The target is cysteine dioxygenase type I from the Terrabacteria group, an iron enzyme that oxidizes cysteine.

Target sequence: MESTKSYSVDQFVEDARTIMSSAADDRQAIVEQLIPLVEKVVWNDALMDPARRTESPGDRPRYIHYQDPDGTLQIYVVEFAPGMPTPVHDHVTWGVIGVCGGAQRTTRYRRVDDGSDPEHATLELIDEEVLERGAVYPLLPPDDIHRIETVGPEPSYSLHVLGTDLRRQHRHIFDVETGKVTAVEGRGM

The site spans a helical stretch from Gln28 to Trp43, strand residues including Arg108 to Arg110, Ile126 to Glu129 and Val136 to Leu140, and loops carrying Asp26 and Asp143. It mixes many acidic side chains with some hydrophobic ones. The binder is a 90-residue minibinder.

Starting binder: MEDFREYFYIDRDFLTEVVRRNRSLSSFEFFYDGYRLRVERRRTYGGLPRYRLYLSDDGGNFSRPRSRRFWLNRNGRVTSVRVRLPLDEQ

Co-folded model of the target and the binder:
């Protein structure tokens, strides 16, 4: 209990970097070790420190805590305004998401096609859940596809711990009804 | 109001063992420290098995405000050091 209240964002970043150096080849081990740490840190309001807040045209506001120069670890909070859901999109590699403010309706999908057609994907709906502060979930292909929508009149916030630099990553948007896949560059989702 | 709220804690190793013993069931109930609890299996995601643990209220009902999800690692062990549930209707 009390150690959870004292767990700083800087300590979390250091612990995440330690996990990467000791388990970098084992993405599942990375996710497994990060989940309890994210569960602790999402209660620290310093995650949404206004001094860390950045905005770019076309992007959601973010609170940046770590960006590895080699593009192998990114740690930031995303601010999701009411009425502005994400598309259904993938992350391409591992991730751990933790809600740290407000409430988010999160829809999670699994890709179940064989990938032979780059313009078409078949997705299975796994669940849809309203998540609040303290909720944490992994992303690991084929389970790296989700949609986030703020619930209620105030913004929601989630911590994103990601195994790639989205600025360098082509990701995909999925039309669940038709199966259409659209490749997109960068961030902004 | 938070100053009067207590939290229920369940040990990682105990929860791991109870889940292991009941791995063939989609849901089950057990007692811990005099409280009645229910576990429900959820769909695996990100390669990790997932469950939700509920604490019964005074009427014997299980609801989401008195629940928490937890994950197992590939060795079948609960990933969290311990699982915490609010006792807020005690």
């Amino acid at each position: 209990m009390e150690s959870t209240k004292s767990y700083s964002v800087d300590q979390f970043v250091e612990d995440a970097r330690t996990i990467m150096s000791s388990a970098a080849d084992d993405r599942q081990a990375i996710v497994e070790q990060l989940i309890p740490l994210v569960e602790k840190v999402v209660w620290n309001d310093a995650l949404m420190d206004p001094a860390r807040r950045t905005e770019s045209p076309g992007d959601r506001p973010r609170y940046i805590h770590y960006q590895d120069p080699d593009g192998t670890l990114q740690i930031y909070v995303v601010e999701f305004a009411p009425g502005m859901p994400t598309p259904v999109h993938d992350h391409v590699t591992w991730g751990v998401i933790g809600v740290c403010g407000g409430a988010q309706r999160t829809t999670r999908y699994r890709r179940v096609d064989d990938g032979s057609d780059p313009e078409h994907a078949t997705l299975e709906l796994i669940d849809e859940e309203v998540l609040e502060r303290g909720a944490v979930y992994p992303l690991l292909p084929p389970d790296d596809i989700h949609r986030i929508e703020t619930v209620g009149p105030e913004p929601s916030y989630s911590l994103h711990v990601l195994g790639t630099d989205l600025r360098r990553q082509h990701r995909h948007i999925f039309d669940v009804e038709t199966g259409k896949v659209t490749a997109v560059e960068g961030r902004g989702m | 109001m938070e100053d009067f709220r207590e939290y229920f804690y369940i040990d990682r190793d105990f929860l791991t063992e109870v889940v292991r013993r009941n791995r063939s069931l989609s849901s089950f109930e057990f007692f811990y420290d005099g409280y009645r609890l229910r576990v429900e299996r959820r769909r695996t995601y990100g390669g990790l098995p997932r469950y939700r643990l509920y604490l019964s209220d005074d009427g014997g009902n299980f609801s989401r405000p008195r629940s928490r999800r937890f994950w197992l690692n590939r060795n079948g062990r609960v990933t969290s050091v311990r699982v915490r549930l609010p006792l807020d209707e005690q």

Every structure and binding outcome here is computed, and none has been measured. Each round mutates the reference, meaning the best binder so far, and is judged against it.

## Round 1

What happens when the binder's Arg50 in strand 4 goes to Tyr and Arg84 in strand 6 goes to Lys?

Prediction: Binding is expected to be much weaker. Arg50 forms a salt bridge with the target's Asp127, while Arg84 only grazes the target's Trp43. The variant has no reliable placement. Losing charge at 50 is a plausible cause, though neither mutation is tested alone.

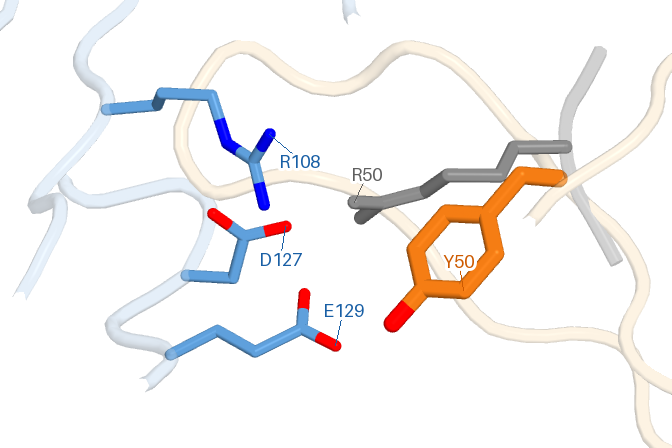
Arg50 to Tyr, overlaid on the earlier pose near the target's Arg108, Asp127 and Glu129, with the old side chain gray, the new one orange and target residues blue. In every panel, a dashed line is a polar contact in that particular model; a bond that most other predictions lack is treated as absent in the text.

## Round 2

How does Val18 to Leu, in the binder's first helix, fare?

Prediction: It ranks far lower. Val18 has no consistent target contact, yet with Leu the model cannot dock the binder confidently. Contacts do not explain this, though the larger side chain might disturb the binder's own fold.

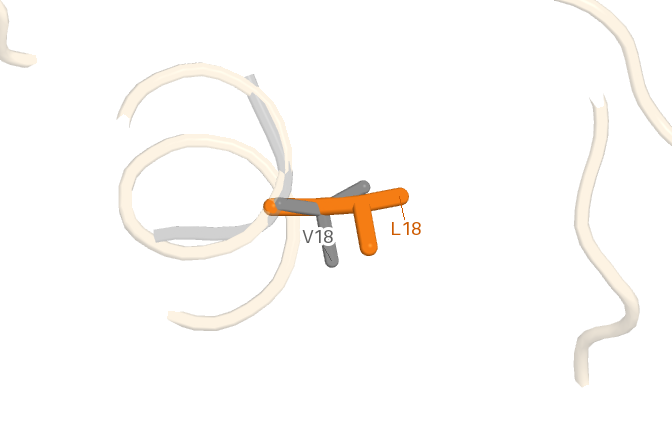
Val18 to Leu, with no target residue near enough to draw.

## Round 3

What follows from Leu48 to Trp in strand 4, with Arg74 to Met in a loop?

Prediction: The pair is expected to reduce affinity sharply. Leu48 rests against the target's Glu32, and Arg74 forms salt bridges with the target's Asp26 and Glu32. No dependable pose remains. Trp may be too bulky, and neutral Met cannot pair with those acids, so either could be responsible.

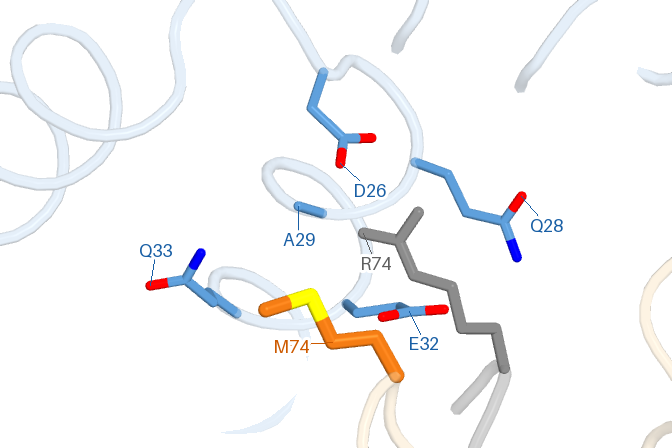
Arg74 to Met, overlaid on the earlier pose near the target's Asp26, Gln28 and Glu32.

## Round 4

What is the effect of Tyr9 to Met in strand 1 and Gly46 to Asn in a loop?

Prediction: Modelled binding is far weaker. Tyr9 has no lasting target contact, but the Gly46 backbone hydrogen-bonds to the target's Asp143. The variant's position is uncertain. Glycine may allow a turn that other residues strain, although Met9 could also contribute.

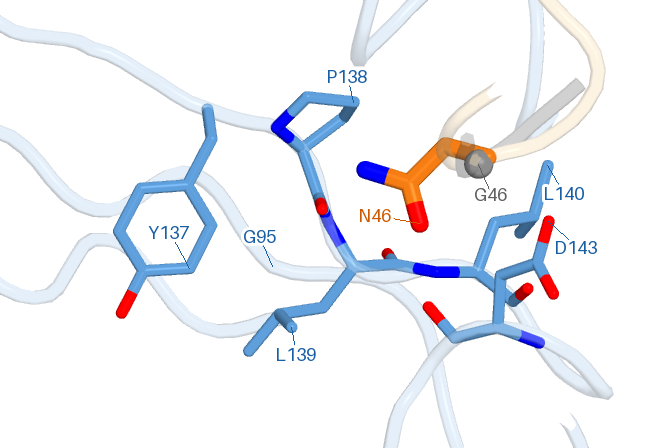
Gly46 to Asn, overlaid on the earlier pose near the target's Pro138, Leu140 and Asp143.

## Round 5

Where do Arg43 to Tyr in strand 3 and Arg50 to Lys in strand 4 leave the binder?

Prediction: It ranks higher and becomes the reference. Arg43 paired with the target's Glu124 but sat near the like charge of its Arg110. Tyr43 gives up both, still lies against the target's Ile126, hydrogen-bonds to its Arg108 and Asp127, and also packs against Asp127.

Lys50 stays near the target's Arg108, keeps the Asp127 salt bridge and adds one to its Glu129. The binder's Tyr45 loses a hydrogen bond to the target's Asp143 backbone. Less repulsion and better polar pairing probably outweigh the losses, with the credit belonging to the pair.

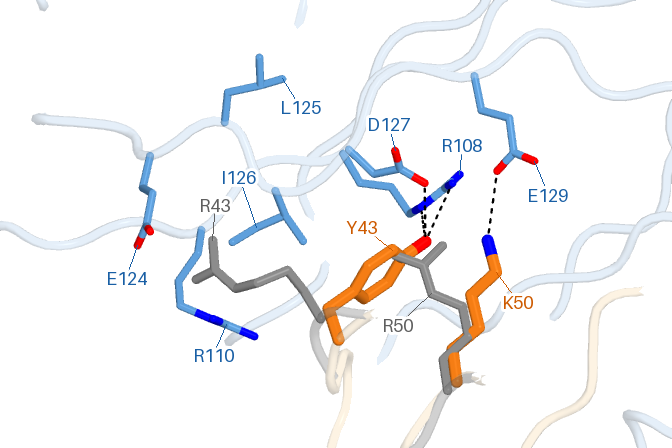
Arg43 to Tyr and Arg50 to Lys beside the target's Arg108, Arg110, Ile126, Asp127 and Glu129.

## Round 6

What comes of Arg68 to Gln and Arg69 to Asn, both in strand 5?

Prediction: The pair is expected to enhance affinity, and both mutations join the reference. Position 68 has no regular target contact before or after. Asn69 replaces a salt bridge to the target's Glu129 with a hydrogen bond, and the binder's Leu48 gains packing against the target's Val31. Since the binder's Lys50 and Arg52 already pair with Glu129, a neutral partner may ease the crowding of positive charges.

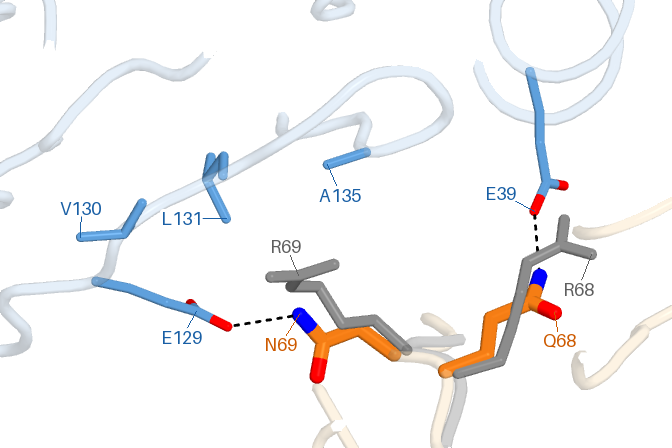
Arg68 to Gln and Arg69 to Asn near the target's Glu39, Glu129 and Leu131.

## Round 7

How does the binder respond to Arg42 to Glu in strand 3 and Gly46 to Ile in the nearby loop?

Prediction: Predicted binding is much weaker. Arg42 forms a salt bridge with the target's Asp127, which Glu would tend to repel. Branched Ile may distort the backbone that bonds to the target's Asp143. With no trustworthy pose, both explanations remain inferences.

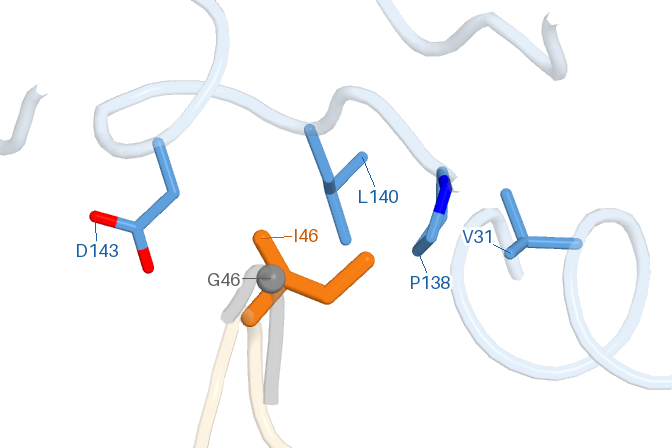
Gly46 to Ile near the target's Val31, Pro138, Leu140 and Asp143.

## Round 8

What do Tyr7 to Glu in strand 1 and Asn69 to Phe in strand 5 do?

Prediction: The variant ranks far below the reference and finds no convincing placement. Tyr7 makes no steady contact, whereas Asn69 hydrogen-bonds to the target's Glu129. Phe cannot supply that bond, which may matter, though an effect of Glu7 is not excluded.

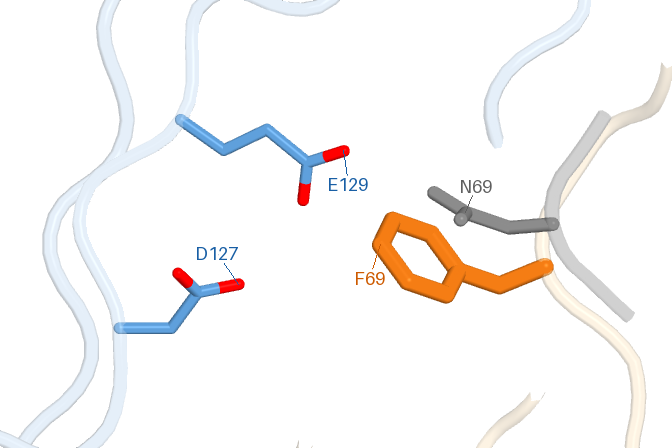
Asn69 to Phe, overlaid on the earlier pose near the target's Asp127 and Glu129.

## Round 9

What is the result of Tyr45 to Leu in strand 3?

Prediction: A large drop in affinity is expected. Tyr45 packs against the target's Arg108, Ile126 and Asp143 and hydrogen-bonds to the backbone of its Tyr109 and Ile145. Leu keeps only the Asp143 contact.

The binder's Tyr43 also loses its bond to Arg108. Its Leu48 newly touches the target's Gln28 and its Lys50 is no longer near Arg108, but these shifts do not compensate. Position 45 seems to need a broad, flat ring.

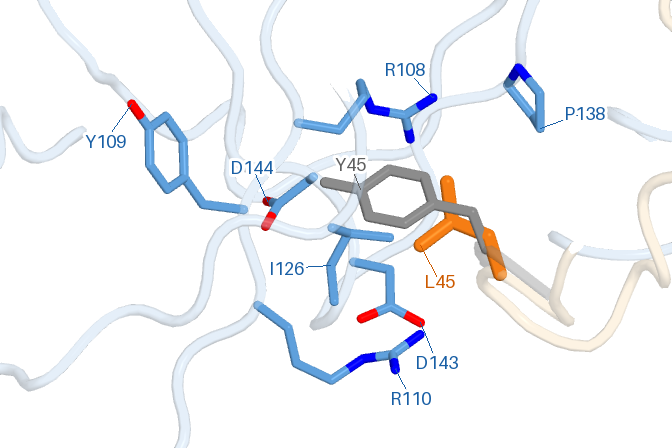
Tyr45 to Leu among the target's Arg108, Tyr109, Ile126 and Asp143.

## Round 10

How do Gly47 to Tyr in a loop and Lys50 to Arg in strand 4 compare with the reference?

Prediction: They rank far lower, and the docking becomes unreliable. Gly47 lightly brushes the target's Gln28 and Asp143, while Lys50 bridges its Asp127 and Glu129. Arg50 was compatible with the starting pose, so a bulky ring in the loop is the likelier, though unproven, cause.

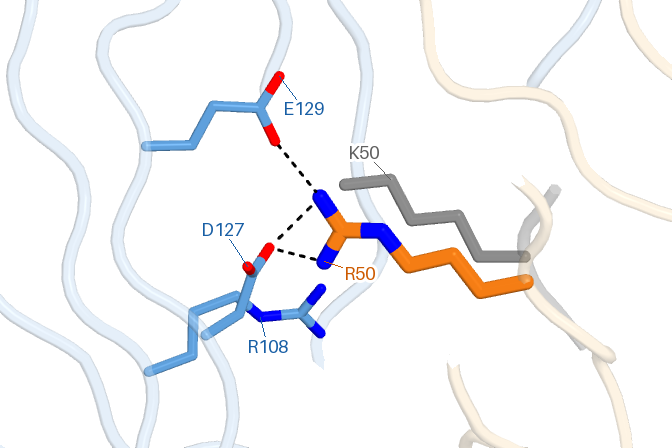
Lys50 to Arg beside the target's Arg108, Asp127 and Glu129.

## Round 11

What happens with Tyr43 to Pro and Tyr45 to Arg, both in strand 3?

Prediction: Computed binding is far weaker, with no well-defined complex. Both rings that lay against the target's Ile126 are gone. Proline tends to disrupt strands, and Arg45 would bring positive charge toward the target's Arg108, so either may do harm.

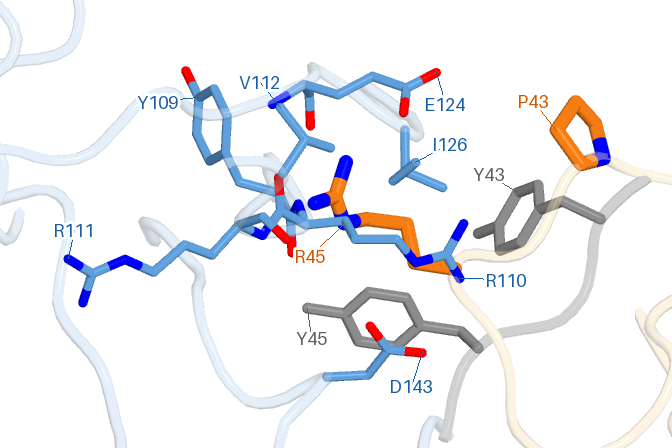
Tyr43 to Pro and Tyr45 to Arg, overlaid on the earlier pose near the target's Arg110, Ile126 and Asp143.

## Round 12

How does Val81 to Thr, in a binder loop, affect the design?

Prediction: It is expected to reduce affinity. Val81 packs against the target's Pro36, which Thr only skims, although the binder's Asp3 gains contact with the target's Trp43. Thr has a similar shape but swaps a methyl for a hydroxyl, suggesting that this spot prefers a nonpolar surface.

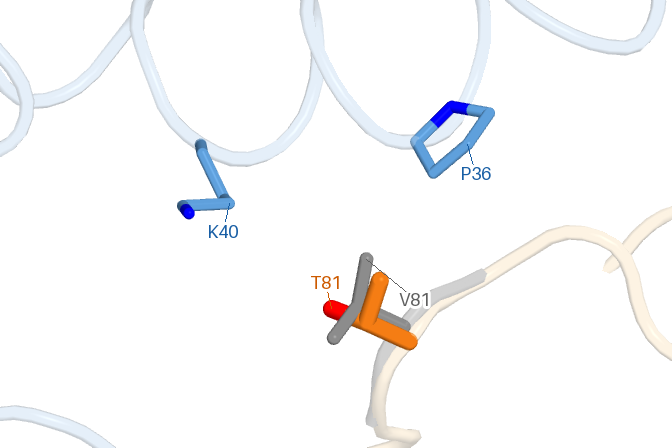
Val81 to Thr near the target's Pro36 and Lys40.

## Round 13

What follows from Asn69 to Leu and Trp71 to Phe, both in strand 5?

Prediction: The design ranks much lower and cannot be placed with confidence. Leu cannot hydrogen-bond to the target's Glu129 as Asn69 does. Trp71 lies against the target's Ile35, Tyr137 and Pro138 and donates a hydrogen bond to its Val136 backbone, which Phe cannot do. Either missing polar group could matter.

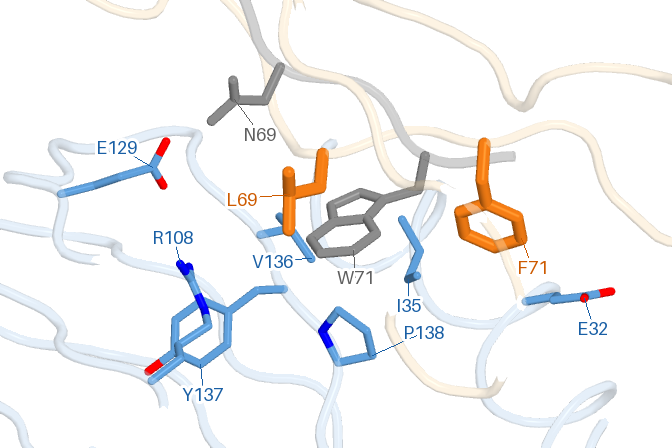
Asn69 to Leu and Trp71 to Phe near the target's Ile35, Glu129, Val136, Tyr137 and Pro138.

## Round 14

What is the effect of Tyr43 to Phe in strand 3 with Arg52 to Tyr in strand 4?

Prediction: Predicted binding is weaker. Phe43 still packs against the target's Ile126 and Asp127 but loses the hydrogen bonds to its Arg108 and Asp127. Tyr52 trades a salt bridge with the target's Glu129 for packing there and a hydrogen bond to Asp127.

The binder's Arg74 and Arg82 gain packing on the target's Glu32 and Trp43, respectively, while its Leu48 leaves the target's Val31. The lost hydroxyl, the lost charge or both probably account for the decline.

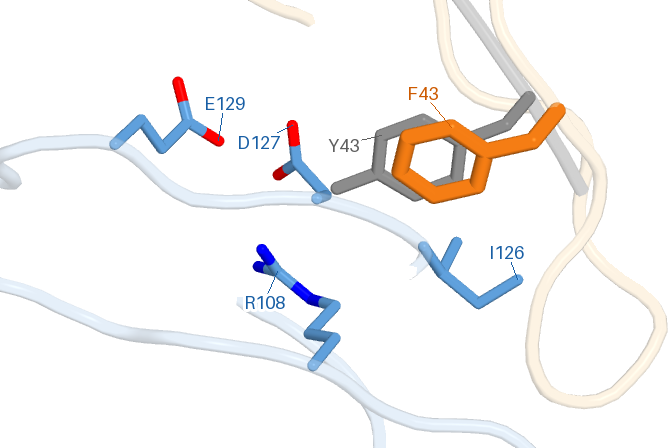
Tyr43 to Phe beside the target's Arg108, Ile126, Asp127 and Glu129.

## Round 15

Where do Tyr45 to Phe in strand 3 and Arg82 to Ser in strand 6 rank?

Prediction: They rank about level with the reference, which stays in place. Phe45 keeps packing against the target's Arg108 and Asp143 but loses the Ile126 contact and the bonds to the target's backbone. Neither Arg82 nor Ser82 holds a target contact. Set beside Leu45, this suggests that the ring matters more than its hydroxyl, unless Ser82 masks a cost.

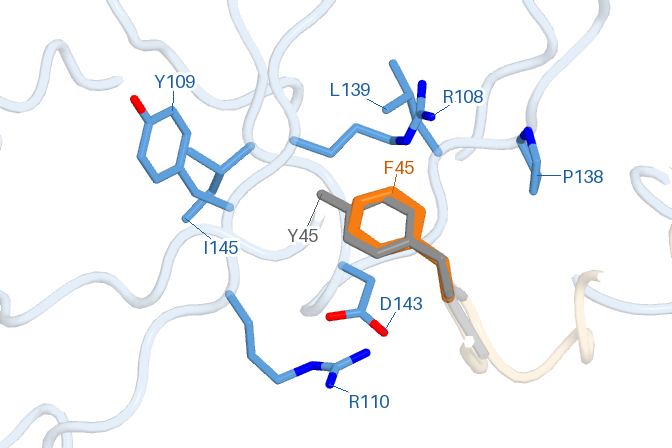
Tyr45 to Phe among the target's Arg108, Tyr109, Asp143 and Ile145.

## Round 16

What comes of Tyr9 to Asn in strand 1 and Gly46 to Trp in a loop?

Prediction: Affinity is expected to fall steeply. No credible pose emerges, as with the other replacements of Gly46, whose backbone bonds to the target's Asp143. This suggests little room for a side chain. Each replacement came with another mutation, however, and Tyr9 might support the fold despite lacking steady target contacts.

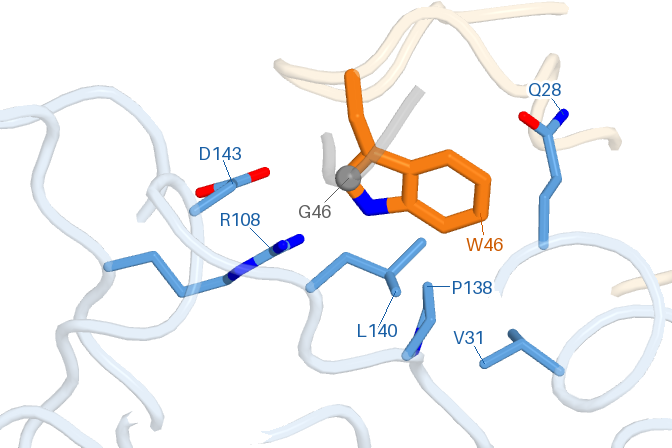
Gly46 to Trp near the target's Gln28, Val31, Pro138 and Asp143.

## Round 17

How do Arg42 to Leu in strand 3 and Arg74 to Glu in a loop fare?

Prediction: The variant ranks lower. Leu42 loses the salt bridge to the target's Asp127. Glu74 keeps its backbone hydrogen bond to the target's Glu32 and packs against it, but loses the salt bridges to Asp26 and Glu32 and puts like charges together.

Links from the binder's Leu48, Lys50 and Asn69 to the target's Val31, Asp127 and Glu129, respectively, also disappear. Poorer charge matching is the likely reason.

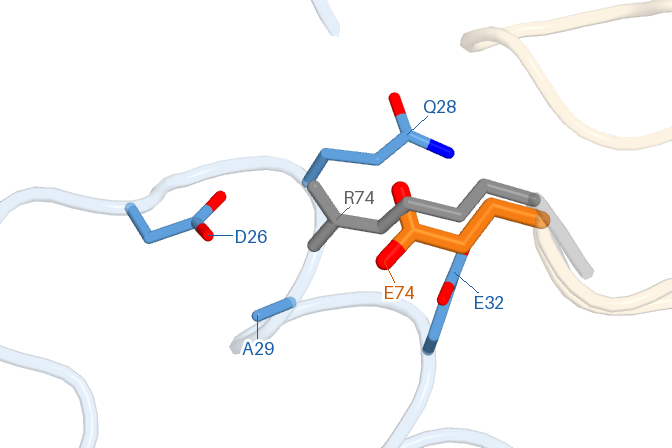
Arg74 to Glu near the target's Asp26, Gln28, Ala29 and Glu32.

## Round 18

What does Trp71 to Tyr in strand 5 do?

Prediction: Predicted binding is stronger, and this variant becomes the reference. Tyr71 keeps the hydrogen bond to the target's Val136 backbone and the packing against its Tyr137 and Pro138, while losing contact with Ile35. The contacts alone do not explain the gain, but a smaller ring that still donates a hydrogen bond may fit more comfortably.

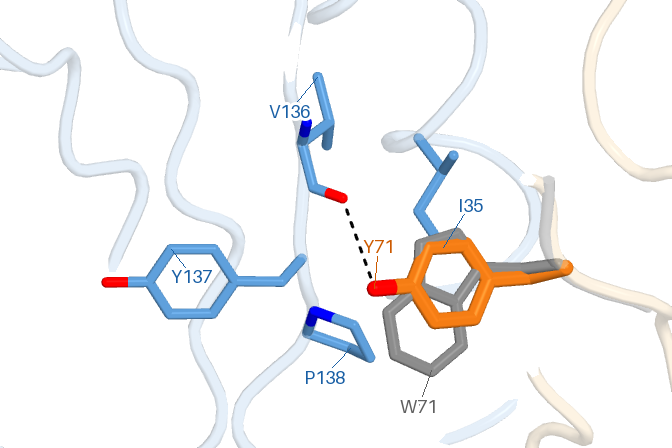
Trp71 to Tyr beside the target's Ile35, Val136, Tyr137 and Pro138.

## The resulting design

The best design carries Arg43 to Tyr, Arg50 to Lys, Arg68 to Gln, Arg69 to Asn and Trp71 to Tyr. It ranks far higher than the start, and its interface is predicted with confidence.

Final binder: MEDFREYFYIDRDFLTEVVRRNRSLSSFEFFYDGYRLRVERRYTYGGLPKYRLYLSDDGGNFSRPRSQNFYLNRNGRVTSVRVRLPLDEQ

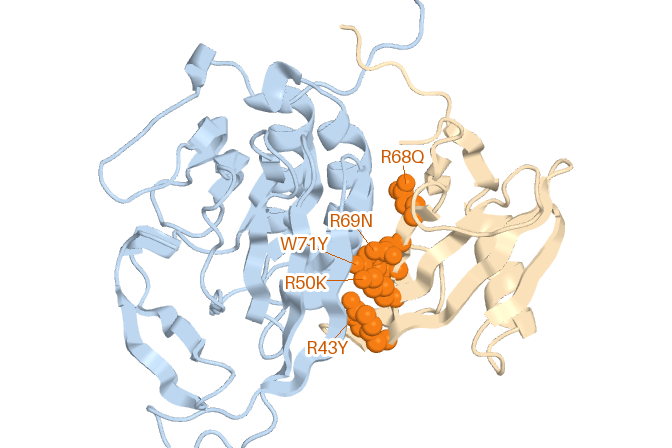
The whole final complex, with the target pale blue, the binder pale orange and side chains that differ from the start as orange spheres.

## What this target wants

The predictions favor aromatic rings at binder positions 43, 45 and 71. Tyr43 suits the target's Arg108, Ile126 and Asp127, and Tyr or Phe at 45 lies against its Arg108 and Asp143. Tyr71 combines packing on the target's Tyr137 and Pro138 with a bond to its Val136 backbone.

They also favor positive charge facing the target's acids: the binder's Arg42, Lys50 and Arg52 at Asp127 and Glu129, and its Arg74 at Asp26 and Glu32. Neutral, polar Asn69 fits beside Glu129, while nonpolar Leu48 and Val81 suit the target's helical stretch.

The clearest binder mutations to avoid, each tested alone, are Leu at 45, Leu at 18 and Thr at 81. Paired mutations argue more tentatively against replacing Gly46 or Gly47, placing hydrophobic residues at 69, and removing or reversing the positive charges that meet the target's acids.